# Shaping a small binder for a DUF4830 protein

Our target is a DUF4830 domain-containing protein from Bacillales, or possibly just one domain of it.

The target sequence: MKGYFFLFLTISLILAGCSSDVKKEIAKKHEEYLSSSGWHVESKTSDEIKTINYYPESLESLKIAGLDLEPYQGKEVKIITYLLKEGQTNGDKMSASIYEMDNEIIGGHGILENWSPGLFSLEDRKRLIEEGITQP

We start from a 63-residue minibinder: QYREYYPVDYEKQKAILRENRERLKGVKEGDEEEARKIYEELKKEYGKELNFTFADFLFLLQQ

Predicted structure:
């Protein structure tokens, strides 16, 4: 009884600590990925696991937005979407999605409201500001 | 690569999609030819009120 109790407590602490540390490292890694292109996280809005099975037109649109998913067709990826602190000049929100496979970032893209295309390259912050889409 | 950005009223576009949800049930899992056929029909029916691209249409449906 006593040995089982100590072992159970030790296992629980290790598992809880490992889970919390992994979540913090993932969040920090995503924040650093986005900040490297000038974007800052407000909050996580969703995450999902998805098998990549996009139409050719969707793959091309994503590729122009800086994310080539062709090598990942038929594979499971994790997609995490963040609300960004940066906003559009018209007051609309901006978001970004980060794609991961095997716990490694494979890329990402931005999301615009009320624009076509509704996707943007994370490298395009300067252009979006110059075109009056994104606030400075 | 480079794309031109233009403003689109997403609430109007989403409203069009909601009005046509029965036609669109198969699009997420259908082939691109069926999806494009429905998109082109909607463009003809709504005229200038539908002004997002086929890629935007697909993206909104796959969300």
């Amino acid at each position: 009884m006593k040995g089982y109790f100590f072992l159970f407590l030790t296992i629980s602490l290790i598992l809880a600590g490992c889970s919390s540390d992994v979540k913090k490292e993932i969040a920090k890694k995503h924040e650093e990925y986005l900040s490297s292109s000038g974007w800052h996280v407000e909050s996580k809005t969703s995450d999902e696991i998805k098998t990549i099975n996009y139409y050719p037109e969707s793959l091309e649109s994503l590729k122009i937005a800086g994310l080539d998913l062709e090598p990942y067709q038929g594979k499971e990826v994790k997609i995490i979407t963040y609300l960004l602190k940066e906003g559009q000049t018209n007051g609309d929100k901006m978001s970004a999605s980060i794609y991961e496979m095997d716990n490694e970032i494979i890329g990402g893209h931005g999301i615009l409201e009320n624009w076509s295309p509704g996707l943007f390259s994370l490298e395009d912050r300067k252009r979006l500001i110059e075109e009056g889409i994104t606030q400075p | 690569q480079y794309r031109e950005y233009y403003p689109v009223d997403y609430e109007k576009q989403k409203a069009i999609l909601r009005e046509n949800r029965e036609r669109l049930k198969g699009v997420k899992e259908g082939d691109e030819e069926e999806a494009r056929k429905i998109y082109e029909e909607l463009k003809k029916e709504y005229g200038k009120e539908l002004n997002f691209t086929f890629a935007d249409f697909l993206f909104l449906l796959q969300q």

The site on the target includes a loop from N53 to Y55, a helical stretch from E57 to A65, a loop from L112 to F120, and nearby R127, L128 and I133. Every structure and outcome here is a computational prediction, and nothing has been measured in an assay.

A script picks each trial's replacements and applies them to the baseline, our best design so far. Replaced residues always belong to the binder, and the partners they touch belong to the target.

## Trial 1: Y6R

Y6, in the binder's opening loop, rests on the target's S116 and hydrogen-bonds to it, including backbone to backbone. Seemingly, the variant's predicted affinity is about the same as the baseline's. Arginine keeps the backbone bond, which suggests the main chain matters more here than the ring. The baseline stays.

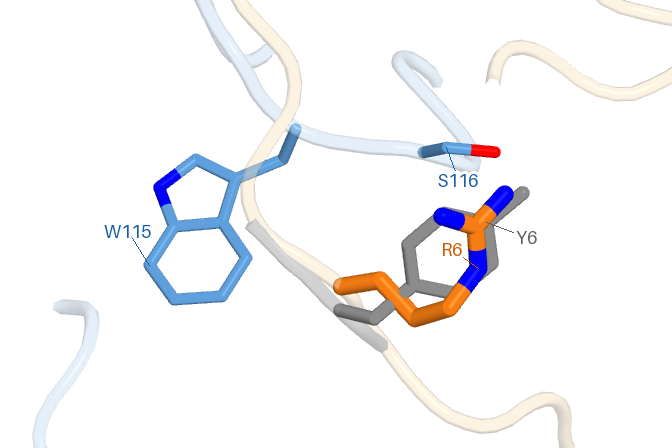
Y6R beside the target's W115 and S116, with the old side chain gray, the new one orange and target residues blue. Throughout, dashed lines are the polar contacts of just the one model drawn; the description keeps to bonds found in a majority of the models.

## Trial 2: R3F, Y6R, A35R, E49K

R3 hydrogen-bonds to S61 and lies against I64 and P117, and Y6 holds S116. A35, in the binder's second helix, grazes Y55, while E49 has no lasting partner. Swapped into the baseline, these changes boost predicted binding, and all four carry forward.

F3 now nestles among S61, I64, A65, P117 and L119, a largely hydrophobic patch that plausibly suits a ring better than a charge. R35 leans on Y55 and forms a salt bridge with E57. R6 still bonds to S116, and K49 stays free. We cannot credit any one replacement.

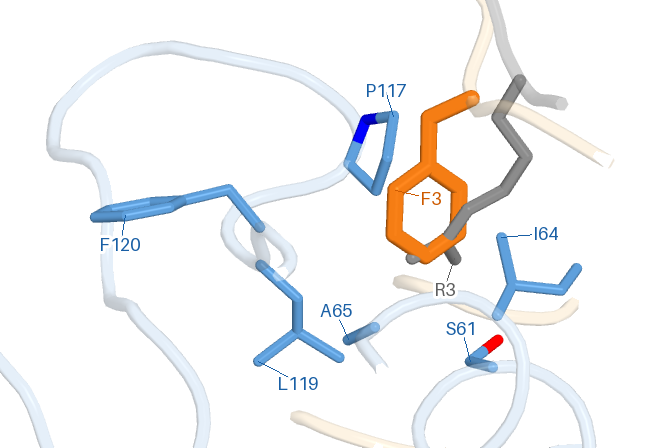
R3F among the target's S61, I64, A65, P117, L119 and F120.

## Trial 3: Y5M

Y5, in the opening loop, sits against L112, W115, P117, L128 and I133 and hydrogen-bonds to the backbone of L119. Once Y5M is made, the modelled interaction is badly undermined. Methionine reaches only L112, W115 and F120 and loses the bond, so this pocket probably wants a broad ring with a polar tip. We keep tyrosine.

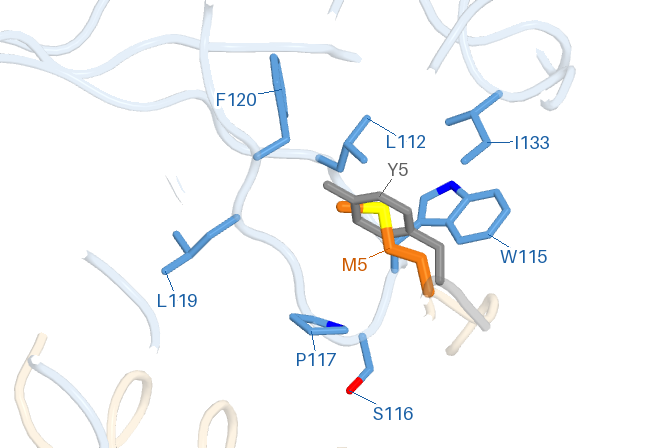
Y5M with the target's L112, W115, P117, L119, F120 and I133.

## Trial 4: F3W, Y5M

F3 covers the patch around I64, and Y5 fills the pocket by W115. Against the baseline in predicted binding, it is a large advantage to the baseline. No reliable bound arrangement emerges. Since Y5M is costly alone, we cannot judge the tryptophan.

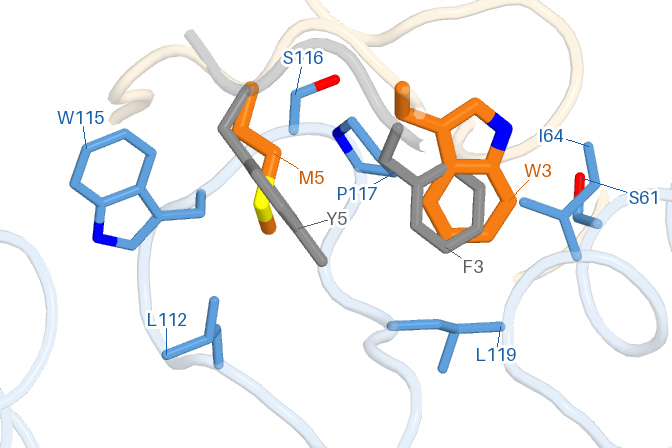
Y5M and F3W near the target's I64, L112, W115, P117 and L119.

## Trial 5: F59M

F59, in the binder's third helix, touches L62 and L119. Following F59M, the binder is predicted to bind more strongly, and we have a new baseline. Methionine keeps both leucines and also meets S58. Perhaps a long, flexible chain settles here more easily than a rigid ring.

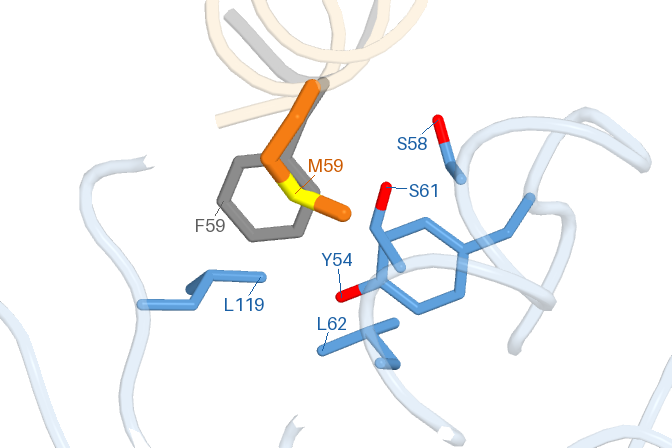
F59M beside the target's Y54, S58, S61, L62 and L119.

## Trial 6: Q1Y, V8S, Y10Q, R35N

Q1 touches I64, and R35 touches Y55. V8 and Y10 both hydrogen-bond to N114 and lie against W115. This mutant should, by prediction, bind far less avidly than the baseline, which stays. Its placement is uncertain. Losing two nonpolar surfaces beside W115 may hurt, but the four effects are entangled.

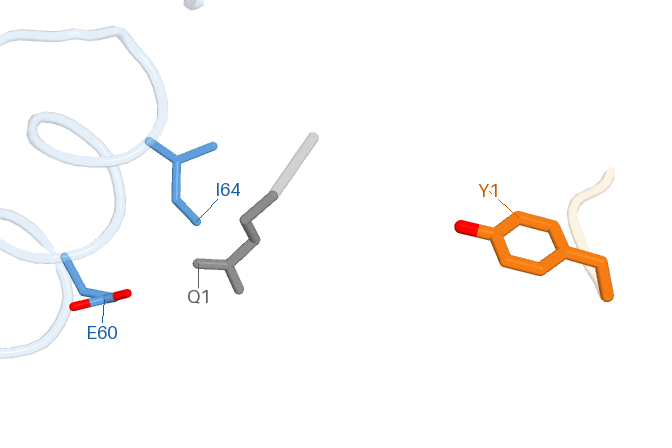
Q1Y near the target's E60 and I64, with the variant laid onto the earlier design's pose.

## Trial 7: Q1I, F3W, D56S, Q62Y

Q1 and F3 share I64. In the third helix, D56 hydrogen-bonds to S116, and Q62 bonds to K50, N53, Y55 and S58. Seemingly, the variant's computed affinity is far lower, so we drop it.

The binder shifts position. W3 keeps the old ring's partners, but I1 and Y62 only brush the target, and the new serine lets go. Losing the third helix's hydrogen bonds is a likely contributor.

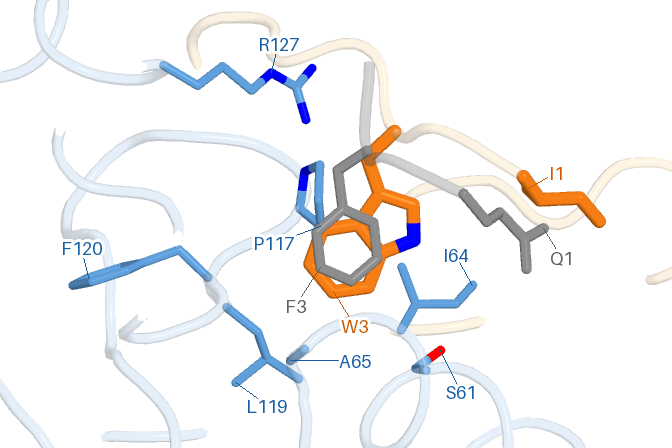
F3W and Q1I by the target's S61, I64, A65, P117, L119 and R127.

## Trial 8: Y2G, P7G

Y2 rests on R127, and P7 on W115. Swapped in, the pair severely impairs predicted binding and is discarded. The model cannot place the binder with confidence. Glycines remove both side chains and probably loosen the opening loop.

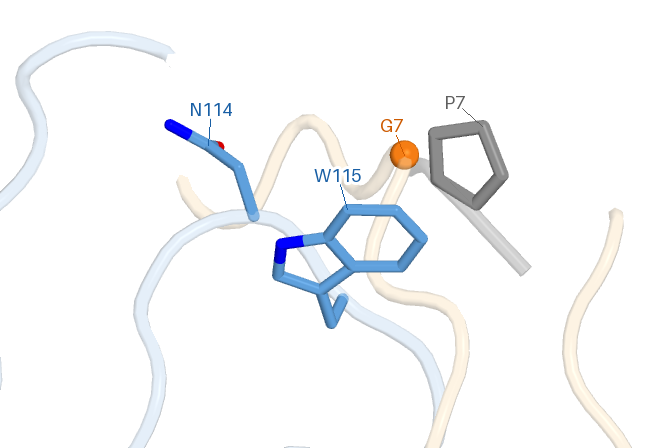
P7G near the target's N114 and W115, with the variant laid onto the earlier design's pose.

## Trial 9: E4R

E4, in the opening loop, only skims S116 and P117. Once E4R is made, the predicted interaction is weakened, and we keep glutamate. Arginine skims the same two residues, so the contacts do not explain the loss.

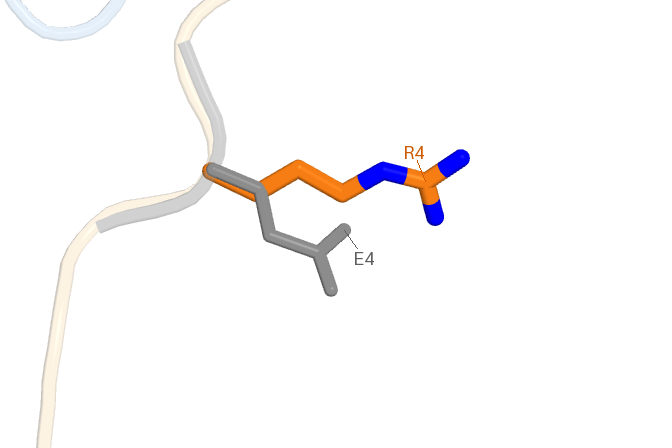
E4R, with no target residue close enough to be drawn.

## Trial 10: F3L, Y10R

F3 occupies the I64 patch. Y10 lies along E113, N114 and W115 and bonds to the backbones of L112 and W115. In predicted binding, the advantage goes to the baseline. L3 no longer reaches A65, and R10 retains bonds to N114 and W115 but loses the ring's packing. Either loss could matter.

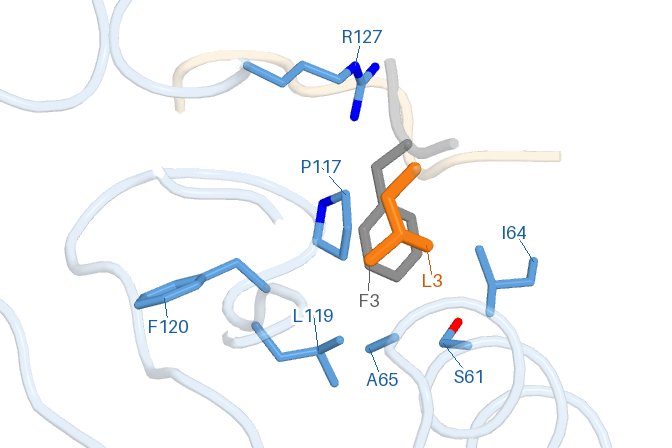
F3L among the target's S61, I64, A65, P117 and L119.

## Trial 11: Q62V

Q62 rests on Y54 and Y55 amid its hydrogen bonds to K50, N53, Y55 and S58. Following Q62V, the binder is expected to bind more weakly, so glutamine stays. Valine still touches both tyrosines but makes none of the bonds. Apparently this spot needs an amide that can both donate and accept them.

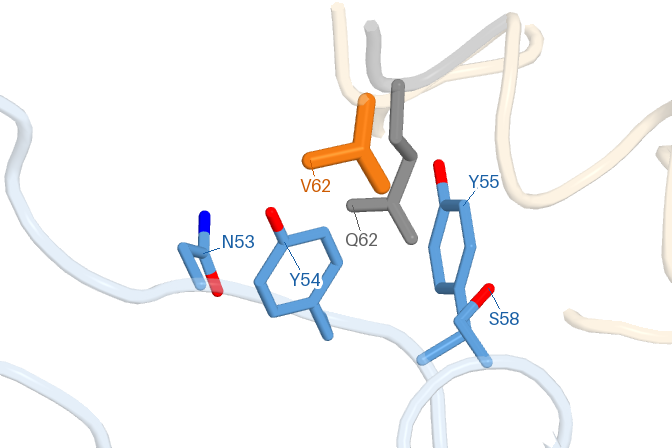
Q62V beside the target's N53, Y54, Y55 and S58.

## Trial 12: F3L, E4D, D9E, F52Y

F3 sits in its patch, while three loop residues make glancing contacts: E4 with S116 and P117, D9 with N114, and F52 with S116. The mutant should bind far less avidly in the model, and the baseline stands. The replacements look conservative, yet no dependable pose remains to show us the cause.

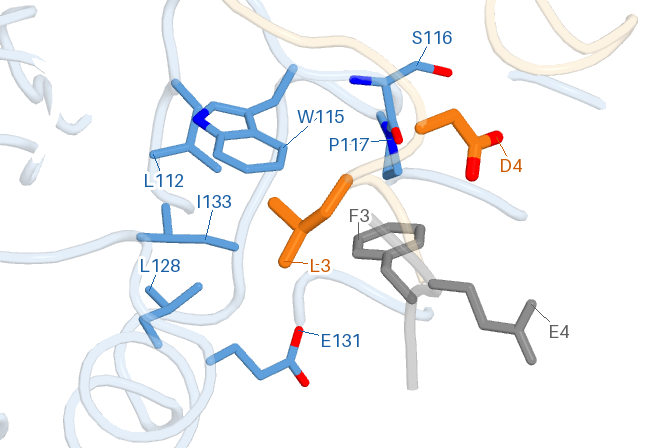
F3L and E4D near the target's L112, W115, S116 and P117, with the variant laid onto the earlier design's pose.

## Trial 13: F3M, F54A

F3 spans S61 to L119, and the binder's F54, in the third helix, touches E57. Seemingly, predicted affinity is far lower, and we keep both rings. M3 retains every partner and A54 even adds Y55, although the binder's L58 loses Y55 and E57. Perhaps F54 supports the helix, or position 3 needs a ring; the contacts cannot settle it.

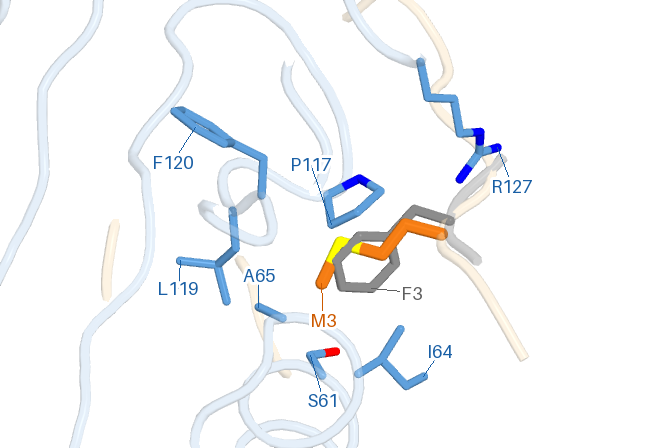
F3M among the target's S61, I64, A65, P117 and L119.

## Trial 14: F3R, Y10F

F3 packs around I64, and Y10 bonds to the backbones of L112 and W115. Swapped in, these changes sharply impair predicted binding, so neither is kept. R3 regains its bond to S61 but gives up A65 and L119. F10, lacking a hydroxyl, holds only N114. Both changes plausibly contribute.

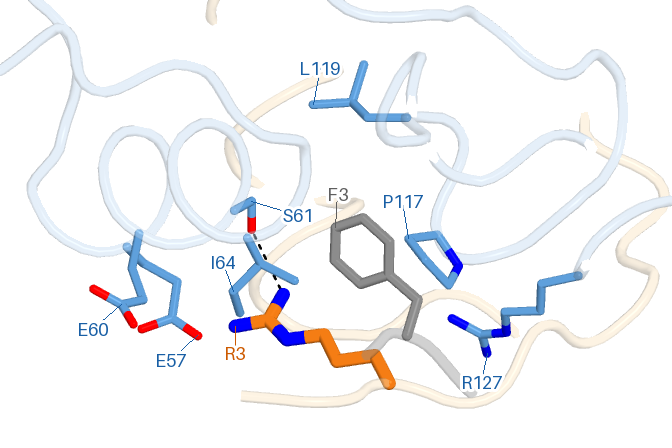
F3R with the target's E57, S61, I64, P117 and L119.

## Trial 15: Y5F, R6Q, P7R, L58R

Y5 bonds to the backbone of L119, R6 holds S116, and P7 touches W115. L58, in the third helix, rests on Y55 and E57. Once these are replaced, the modelled interaction is greatly undermined, and the baseline stays.

F5 fills the pocket without the hydrogen bond, and Q6 keeps only its backbone bond. R7 gains a salt bridge with D92, but R58 lands near the like-charged K50. The lost bonds and repulsion may outweigh that gain.

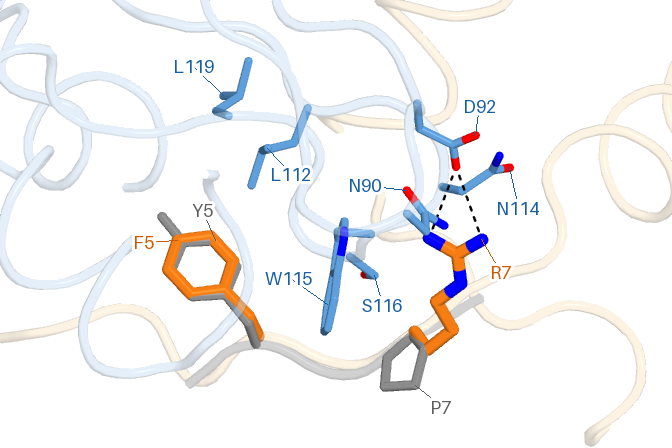
Y5F and P7R near the target's D92, L112, W115 and L119.

## Trial 16: L17I, T53P

L17, in the first helix, has no steady partner, and the binder's T53, in the loop before the third helix, brushes S116. In predicted binding, the advantage goes to the variant, our new baseline.

Neither new residue adds a contact. Elsewhere, the binder's L24 meets Y55 and its E29 bonds to T51, while some opening-loop contacts fade. The benefit may be indirect, perhaps from proline stiffening its loop, but neither replacement is tested alone.

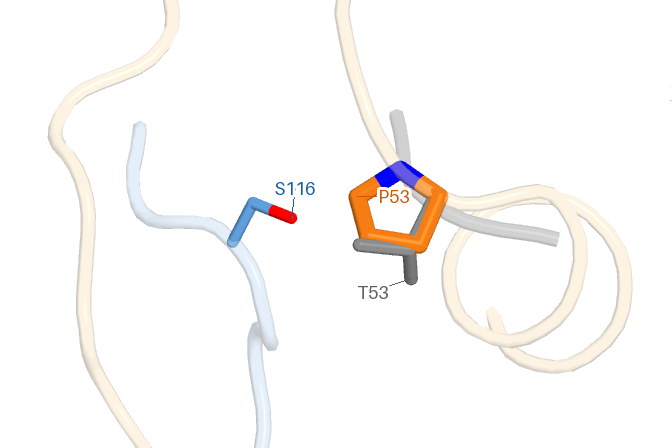
T53P beside the target's S116.

## Trial 17: E32S, M59V

E32, in the second helix, hydrogen-bonds to N53, and M59 touches S58, L62 and L119. Following these replacements, the binder is predicted to bind much more weakly, and we keep neither. S32 loses contact. V59 keeps methionine's partners and adds S61, so more contacts need not mean a better fit. The lost bond or valine's poor fit in helices could be responsible.

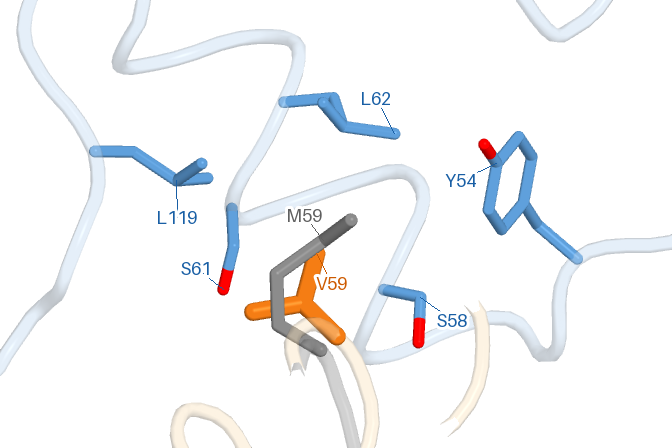
M59V beside the target's Y54, S58, S61, L62 and L119.

## Trial 18: Y10A, E29L, I38M, Y39M

Y10 lies on N114 and W115, and E29, in a loop, bonds to T51. In the second helix, I38 grazes Y55, while Y39 rests on Y55 and bonds to E57. This mutant should bind far less avidly by prediction, so the baseline holds.

A10 keeps only N114, L29 moves to N53 and Q73, M38 still grazes Y55, and M39 loses E57. Shedding two rings and several hydrogen bonds probably adds up.

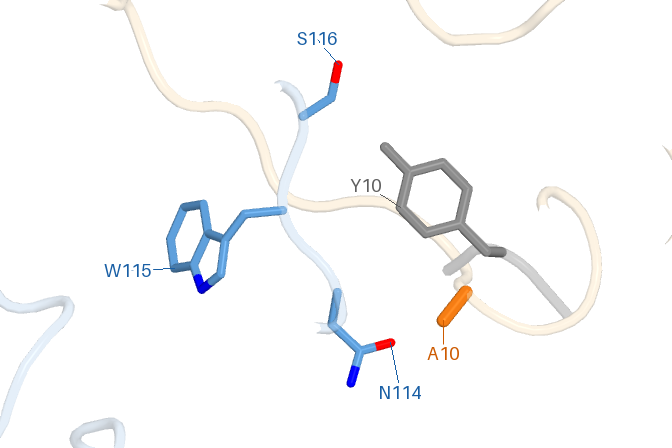
Y10A beside the target's N114, W115 and S116.

## The final design

The best design is the one from trial 16: QYFEYRPVDYEKQKAIIRENRERLKGVKEGDEEERRKIYEELKKEYGKKLNFPFADFLMLLQQ

It carries R3F, Y6R, L17I, A35R, E49K, T53P and F59M. It is predicted to bind far better than the start, with a confidently modelled interface.

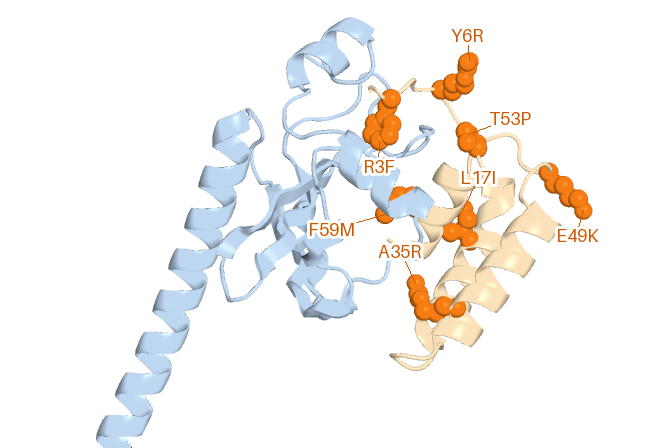
The final complex, with the target pale blue, the binder pale orange and side chains that differ from the start as orange spheres.

## What this target wants

The predictions favor an opening loop that pairs its backbone with the target's N114 and S116 through binder positions 8 and 6, the latter tolerating tyrosine or arginine. They favor tyrosine at 5, filling the pocket by W115 and bonding to L119. Phenylalanine at 3, on the I64 patch, and tyrosine at 10, against W115, also look preferred, though neither is changed alone.

In the third helix, they favor flexible, nonpolar methionine at 59 and hydrogen-bonding glutamine at 62. The binder's E29, E32, R35 and Y39 add polar contacts along the target's T51 to E57, and its D56 holds S116, with individual contributions unresolved.

They argue against methionine at 5, valine at 62 and arginine at 4. More tentatively, they warn against glycines in the opening loop, positive charge near the target's K50, and trading away the aromatic rings at 3 and 10.